Engineer: How does a helical binder grip a surface that mixes greasy side chains, charged groups and exposed backbone? That is the problem posed by this site on a bacterial nuclear transport factor 2 family protein.

The target is: MGALSLTSRSHPAGAPPASEAYLAVVELLARYYDALYYGDVARPNRAFHPAATHEMVSGGELLQLDLAAYLPMVATRVSPVQRGDAYGFQLEAIEFAGPETALARWRSSLPGKRFVDFLALLKLDGEWRIAAKVFHYGVLDEVSTPVGGH

The starting minibinder is: MSMEEVREEQKKILDRQFKEFIKKLKKAKKEEYKKIYHDQQRLAFRELLKAQVNFGLKTTEEQLEANKILPEEYKKFVKKIKKLYEKFKKK

Analyst: The binder's second helix lies across target helices and the loop around target Tyr87, while its third meets a strand. Every structure and outcome here is predicted rather than measured.

Engineer: Could phenylalanine in place of the binder's Lys58 boost binding?

Analyst: Yes, it likely does. The loop lysine only grazes target Pro16, whereas the ring settles against target Ala18 and Ser19 as the binder repositions, probably burying more nonpolar surface. This becomes the best design so far, the baseline for what follows.

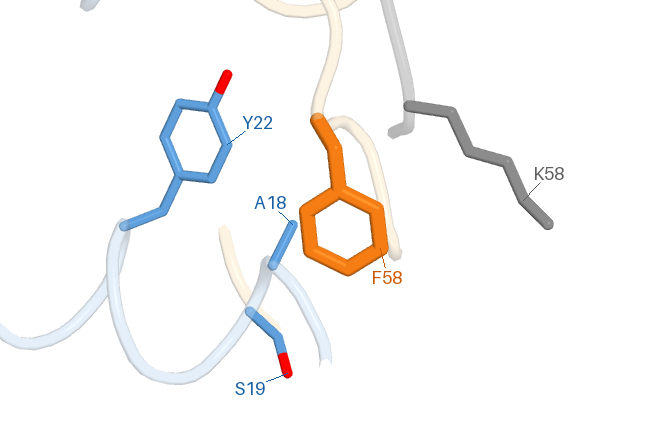
Phenylalanine in place of Lys58 near target Ala18, Ser19 and Tyr22, with the old binder overlaid on the new pose (old side chain gray, new orange, target blue). In every panel, a dashed line is a polar contact in that particular model; only those that persist from model to model count as bonds in the text.

Engineer: Should I expect glutamate in place of the binder's Lys50 to change binding?

Analyst: No, predicted binding stays about level. A salt bridge to target Glu27 gives way to like charges side by side, but new contacts, including binder Phe58 with target Pro16, may compensate. Lysine stays.

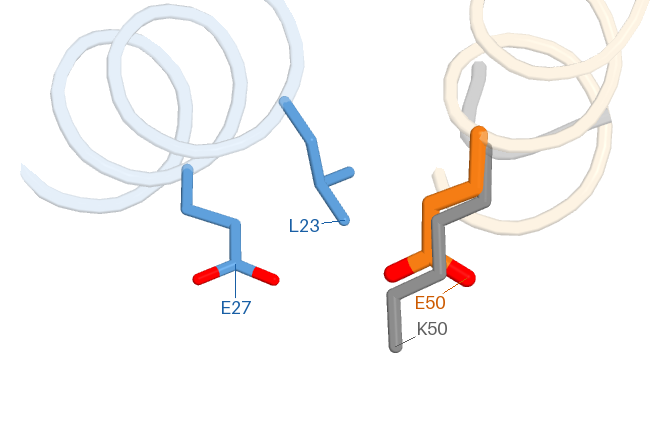
Glutamate in place of Lys50, with target Leu23 and Glu27.

Engineer: Is binding enhanced by tryptophan in place of the binder's Phe45?

Analyst: No, it is predicted to diminish. Both rings cover target Tyr87, Gly88 and Phe89, and tryptophan adds a hydrogen bond to Phe89's backbone. The contacts don't explain the decline, and phenylalanine stays.

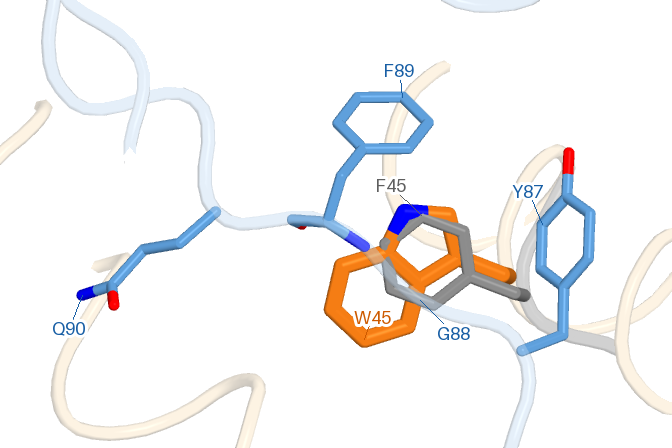
Tryptophan in place of Phe45, with target Tyr87, Gly88, Phe89 and Gln90.

Engineer: Could lysine in place of the binder's Pro71 strengthen binding?

Analyst: No, it likely weakens it greatly. Proline only brushes target Gln90, and the variant cannot be placed reliably. Proline may matter by shaping the third helix, and it is retained.

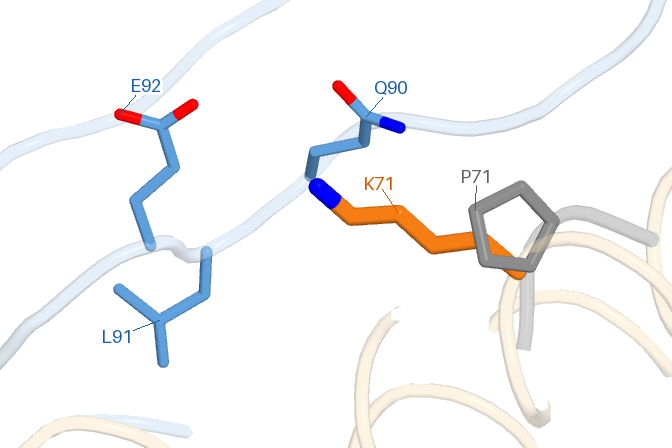
Lysine in place of Pro71, overlaid on the earlier pose, with target Gln90, Leu91 and Glu92.

Engineer: Would arginine in place of the binder's Tyr74 leave binding intact?

Analyst: No, predicted binding falls sharply. Both hydrogen-bond to the backbone of target Tyr87, but only tyrosine also rests against that residue. The ring's contact seems to matter, so it stays.

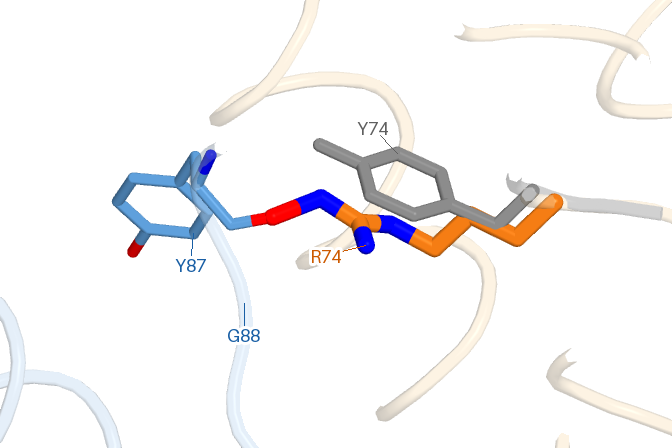
Arginine in place of Tyr74, with target Tyr87 and Gly88.

Engineer: Is binding enhanced by phenylalanine in place of the binder's Gln63?

Analyst: No, it is predicted to be essentially unaltered. Glutamine touches target Tyr22 and hydrogen-bonds to target Ile94's backbone. The ring instead meets target Leu91 and Ile94, perhaps an even trade of polar for nonpolar contact. Glutamine remains.

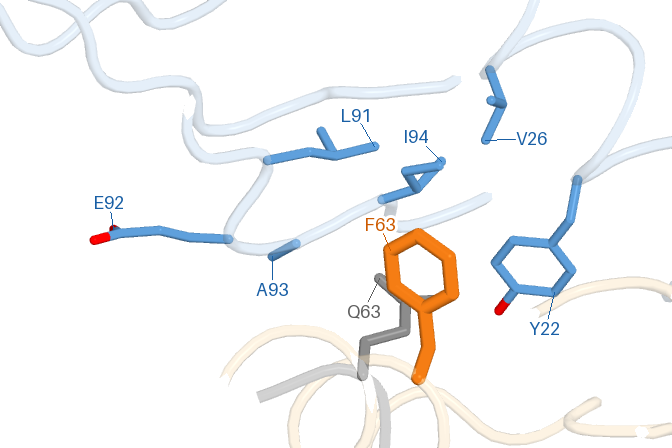
Phenylalanine in place of Gln63, with target Tyr22, Val26 and Leu91 through Ile94.

Engineer: Could isoleucine in place of the binder's Phe45 boost binding?

Analyst: No, a large drop is likely. Isoleucine reaches target Tyr87 and Phe89 but misses Gly88, and the binder moves. A branched chain presumably covers this backbone less well than a flat ring, so the mutation is dropped.

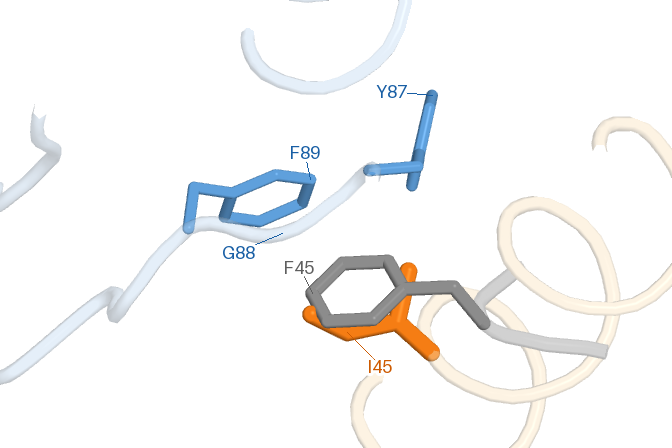
Isoleucine in place of Phe45, with target Tyr87, Gly88 and Phe89.

Engineer: Should I expect serine in place of the binder's Lys34 to change binding?

Analyst: Yes, much for the worse in the prediction. Lysine skims target Val81 and Gln82, while serine makes no lasting contact. So little contact hardly explains the loss, though serine may weaken the helix. Lysine stays.

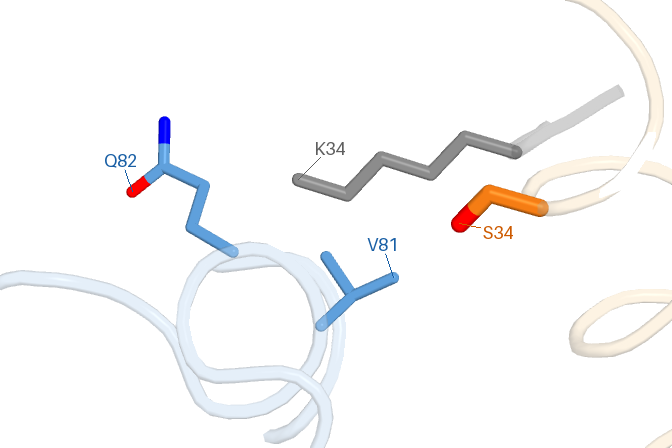
Serine in place of Lys34, with target Val81 and Gln82.

Engineer: Is binding enhanced by valine in place of the binder's Arg42?

Analyst: Yes, it is predicted to be. Arginine contacts target Asp34, Tyr38 and Tyr87, forming a salt bridge with Asp34; valine touches only Tyr87. The smaller residue may let its neighbours settle: binder His38 trades target Tyr37 for Tyr38 as its hydrogen-bond partner, and binder Arg46 gains a bond to target Tyr87. With Phe58 and Val42, this is now the best design so far.

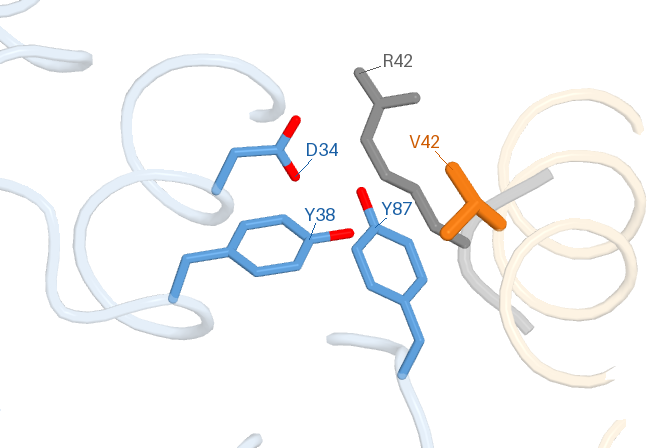
Valine in place of Arg42, with target Asp34, Tyr38 and Tyr87.

Engineer: Could glycine in place of the binder's Asn67 improve binding?

Analyst: No, it likely reduces it severely. Asparagine hydrogen-bonds to target Leu91's backbone and lies against Leu91 and Glu92. Glycine scarcely reaches target Gln90, and hydrogen bonds elsewhere vanish too. Asparagine apparently anchors this helix to the strand, and is kept.

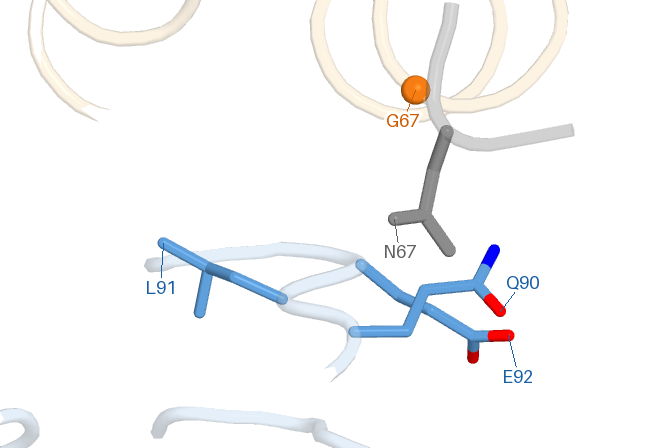
Glycine in place of Asn67, with target Gln90, Leu91 and Glu92.

Engineer: Would arginine in place of the binder's Lys50 leave binding intact?

Analyst: No, predicted binding is far worse. In this design lysine leans on target Leu23, while arginine finds no steady partner and binder Gln41 loses its bond to target Tyr87's backbone. With glutamate tolerated in an earlier step, charge alone cannot explain this. Lysine stays.

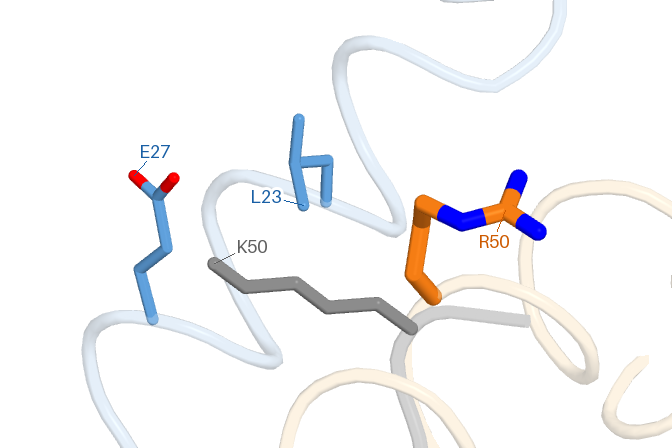
Arginine in place of Lys50, with target Leu23 and Glu27.

Engineer: Is binding enhanced by threonine in place of the binder's Gln63?

Analyst: No, it is predicted to diminish greatly. Contact with target Ala93 and the bond to Ile94's backbone give way to a faint touch on Glu92, and binder Thr60 releases target Glu95. Threonine seems too short to span a gap that glutamine and phenylalanine both cross, so it is set aside.

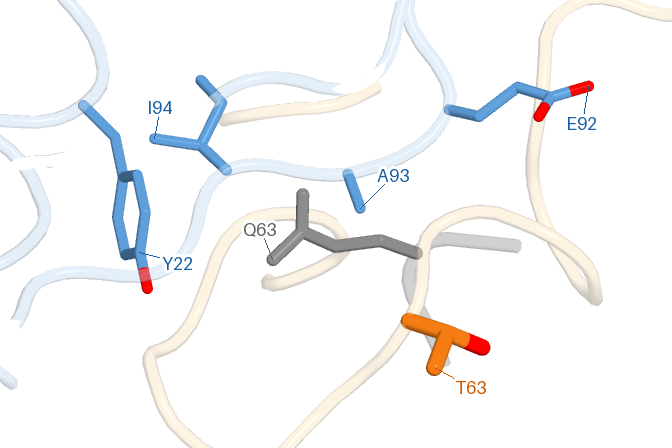
Threonine in place of Gln63, with target Tyr22, Glu92, Ala93 and Ile94.

Engineer: Could tyrosine in place of the binder's Phe45 boost binding?

Analyst: No, it likely costs a great deal. Tyrosine keeps the ring's contacts and hydrogen-bonds to target Phe89's backbone, but binder Arg46 and Tyr74 lose contacts with target Tyr87. Accommodating the hydroxyl may disturb them. Phenylalanine remains.

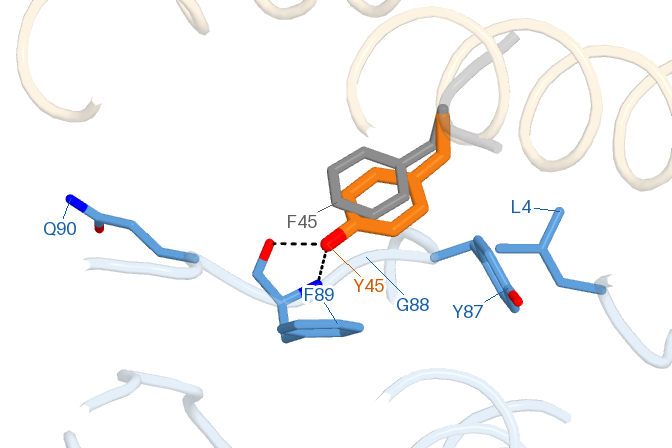
Tyrosine in place of Phe45, with the old binder overlaid on the new pose, near target Leu4 and Tyr87 through Gln90.

Engineer: Should I expect leucine in place of the binder's Phe45 to change binding?

Analyst: Yes, the prediction is much worse. Leucine still meets target Tyr87, Gly88 and Phe89, but binder Tyr74 no longer rests against Tyr87. Across these variants, phenylalanine's exact size and shape seem to matter, and it stays.

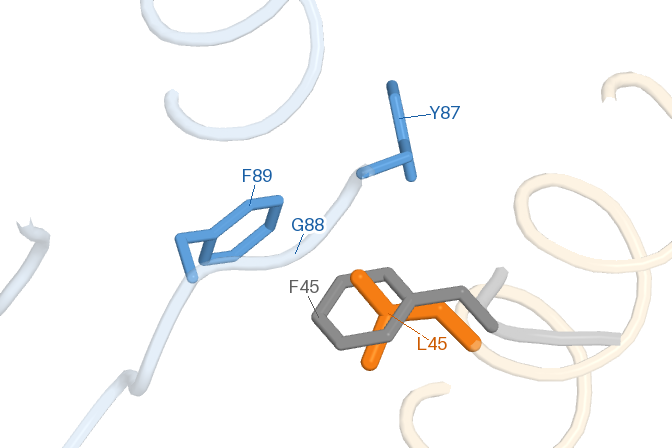
Leucine in place of Phe45, with target Tyr87, Gly88 and Phe89.

Engineer: Is binding enhanced by serine in place of the binder's Phe58?

Analyst: No, a steep decline is predicted. The ring now sits against target Pro16 and Tyr22, while serine holds nothing steadily, and nearby binder Thr60 and Gln63 lose contacts. As with lysine, a polar residue seems to leave this patch unused. The ring is kept.

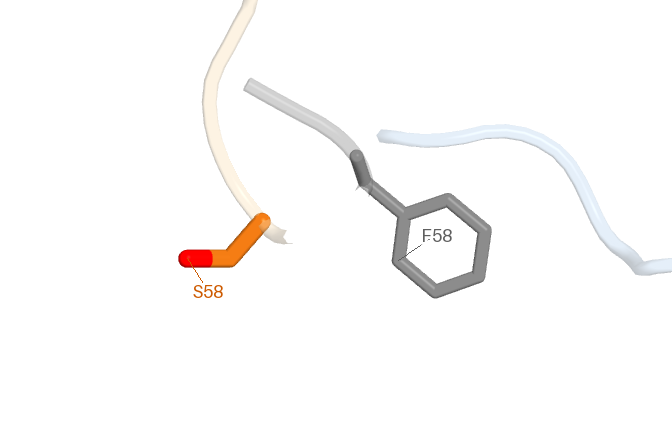
Serine in place of Phe58, with the old binder overlaid on the new pose and no target residue close enough to draw.

Engineer: Could alanine in place of the binder's Leu49 strengthen binding?

Analyst: No, it likely weakens it drastically. Leucine presses against target Phe89, and with alanine no trustworthy binding arrangement emerges. The smaller side chain may leave a hydrophobic cavity, so leucine stays.

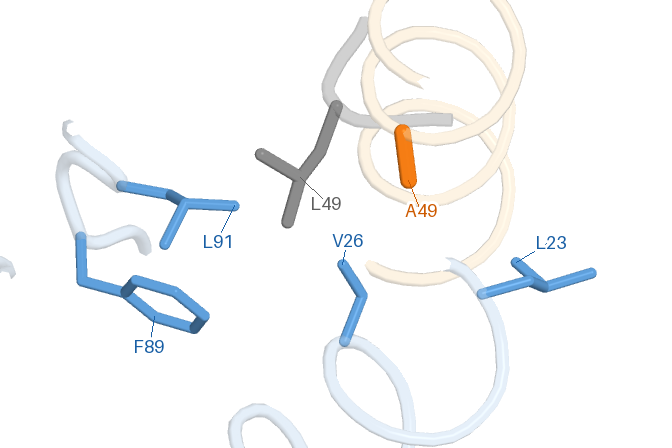
Alanine in place of Leu49, with target Leu23, Val26, Phe89 and Leu91.

Engineer: Would arginine in place of the binder's His38 leave binding intact?

Analyst: No, predicted binding drops heavily. Histidine nestles among target Tyr37, Tyr38 and Tyr87, hydrogen-bonding to Tyr38. Arginine instead bonds to target Val81's backbone, apparently a poor exchange for that aromatic cluster. Histidine stays.

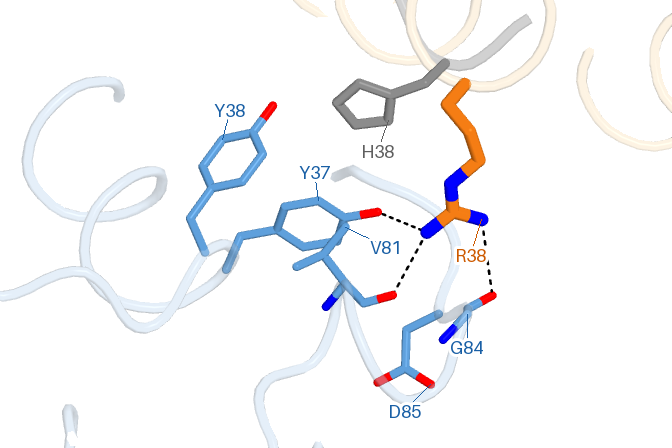
Arginine in place of His38, with target Tyr37, Tyr38, Val81, Gly84 and Asp85.

Engineer: Which design comes out best overall?

Analyst: The one carrying Phe58 and Val42, which is predicted to bind better than the start, with a confidently modelled interface.

Its sequence is: MSMEEVREEQKKILDRQFKEFIKKLKKAKKEEYKKIYHDQQVLAFRELLKAQVNFGLFTTEEQLEANKILPEEYKKFVKKIKKLYEKFKKK

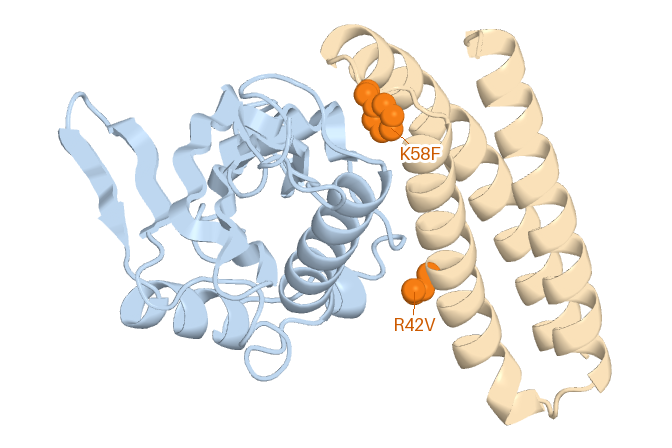
The final complex, with the target pale blue, the binder pale orange and the changed side chains as orange spheres.

Engineer: What does this target want from a binder?

Analyst: The predictions favor surrounding target Tyr87 with the binder's His38, compact Val42, Phe45 and Tyr74, with Leu49 against target Phe89 and Phe58 over target Pro16 and Tyr22. Along the strand, they favor binder Asn67 bonding to backbone and a side chain with reach at 63, either glutamine or phenylalanine. The retained binder residues Gln41, Arg46 and Thr60 add polar links to target Tyr87, Asp34 and Glu95.

They disfavor replacing Phe45 with larger rings or branched chains, shortening the binder's side chains at 49, 58, 63 or 67, and putting arginine at 38, 50 or 74. Even the lightly engaged binder residues Lys34 and Pro71 look worth preserving. At this site, close fit appears to count for more than an extra hydrogen bond or salt bridge.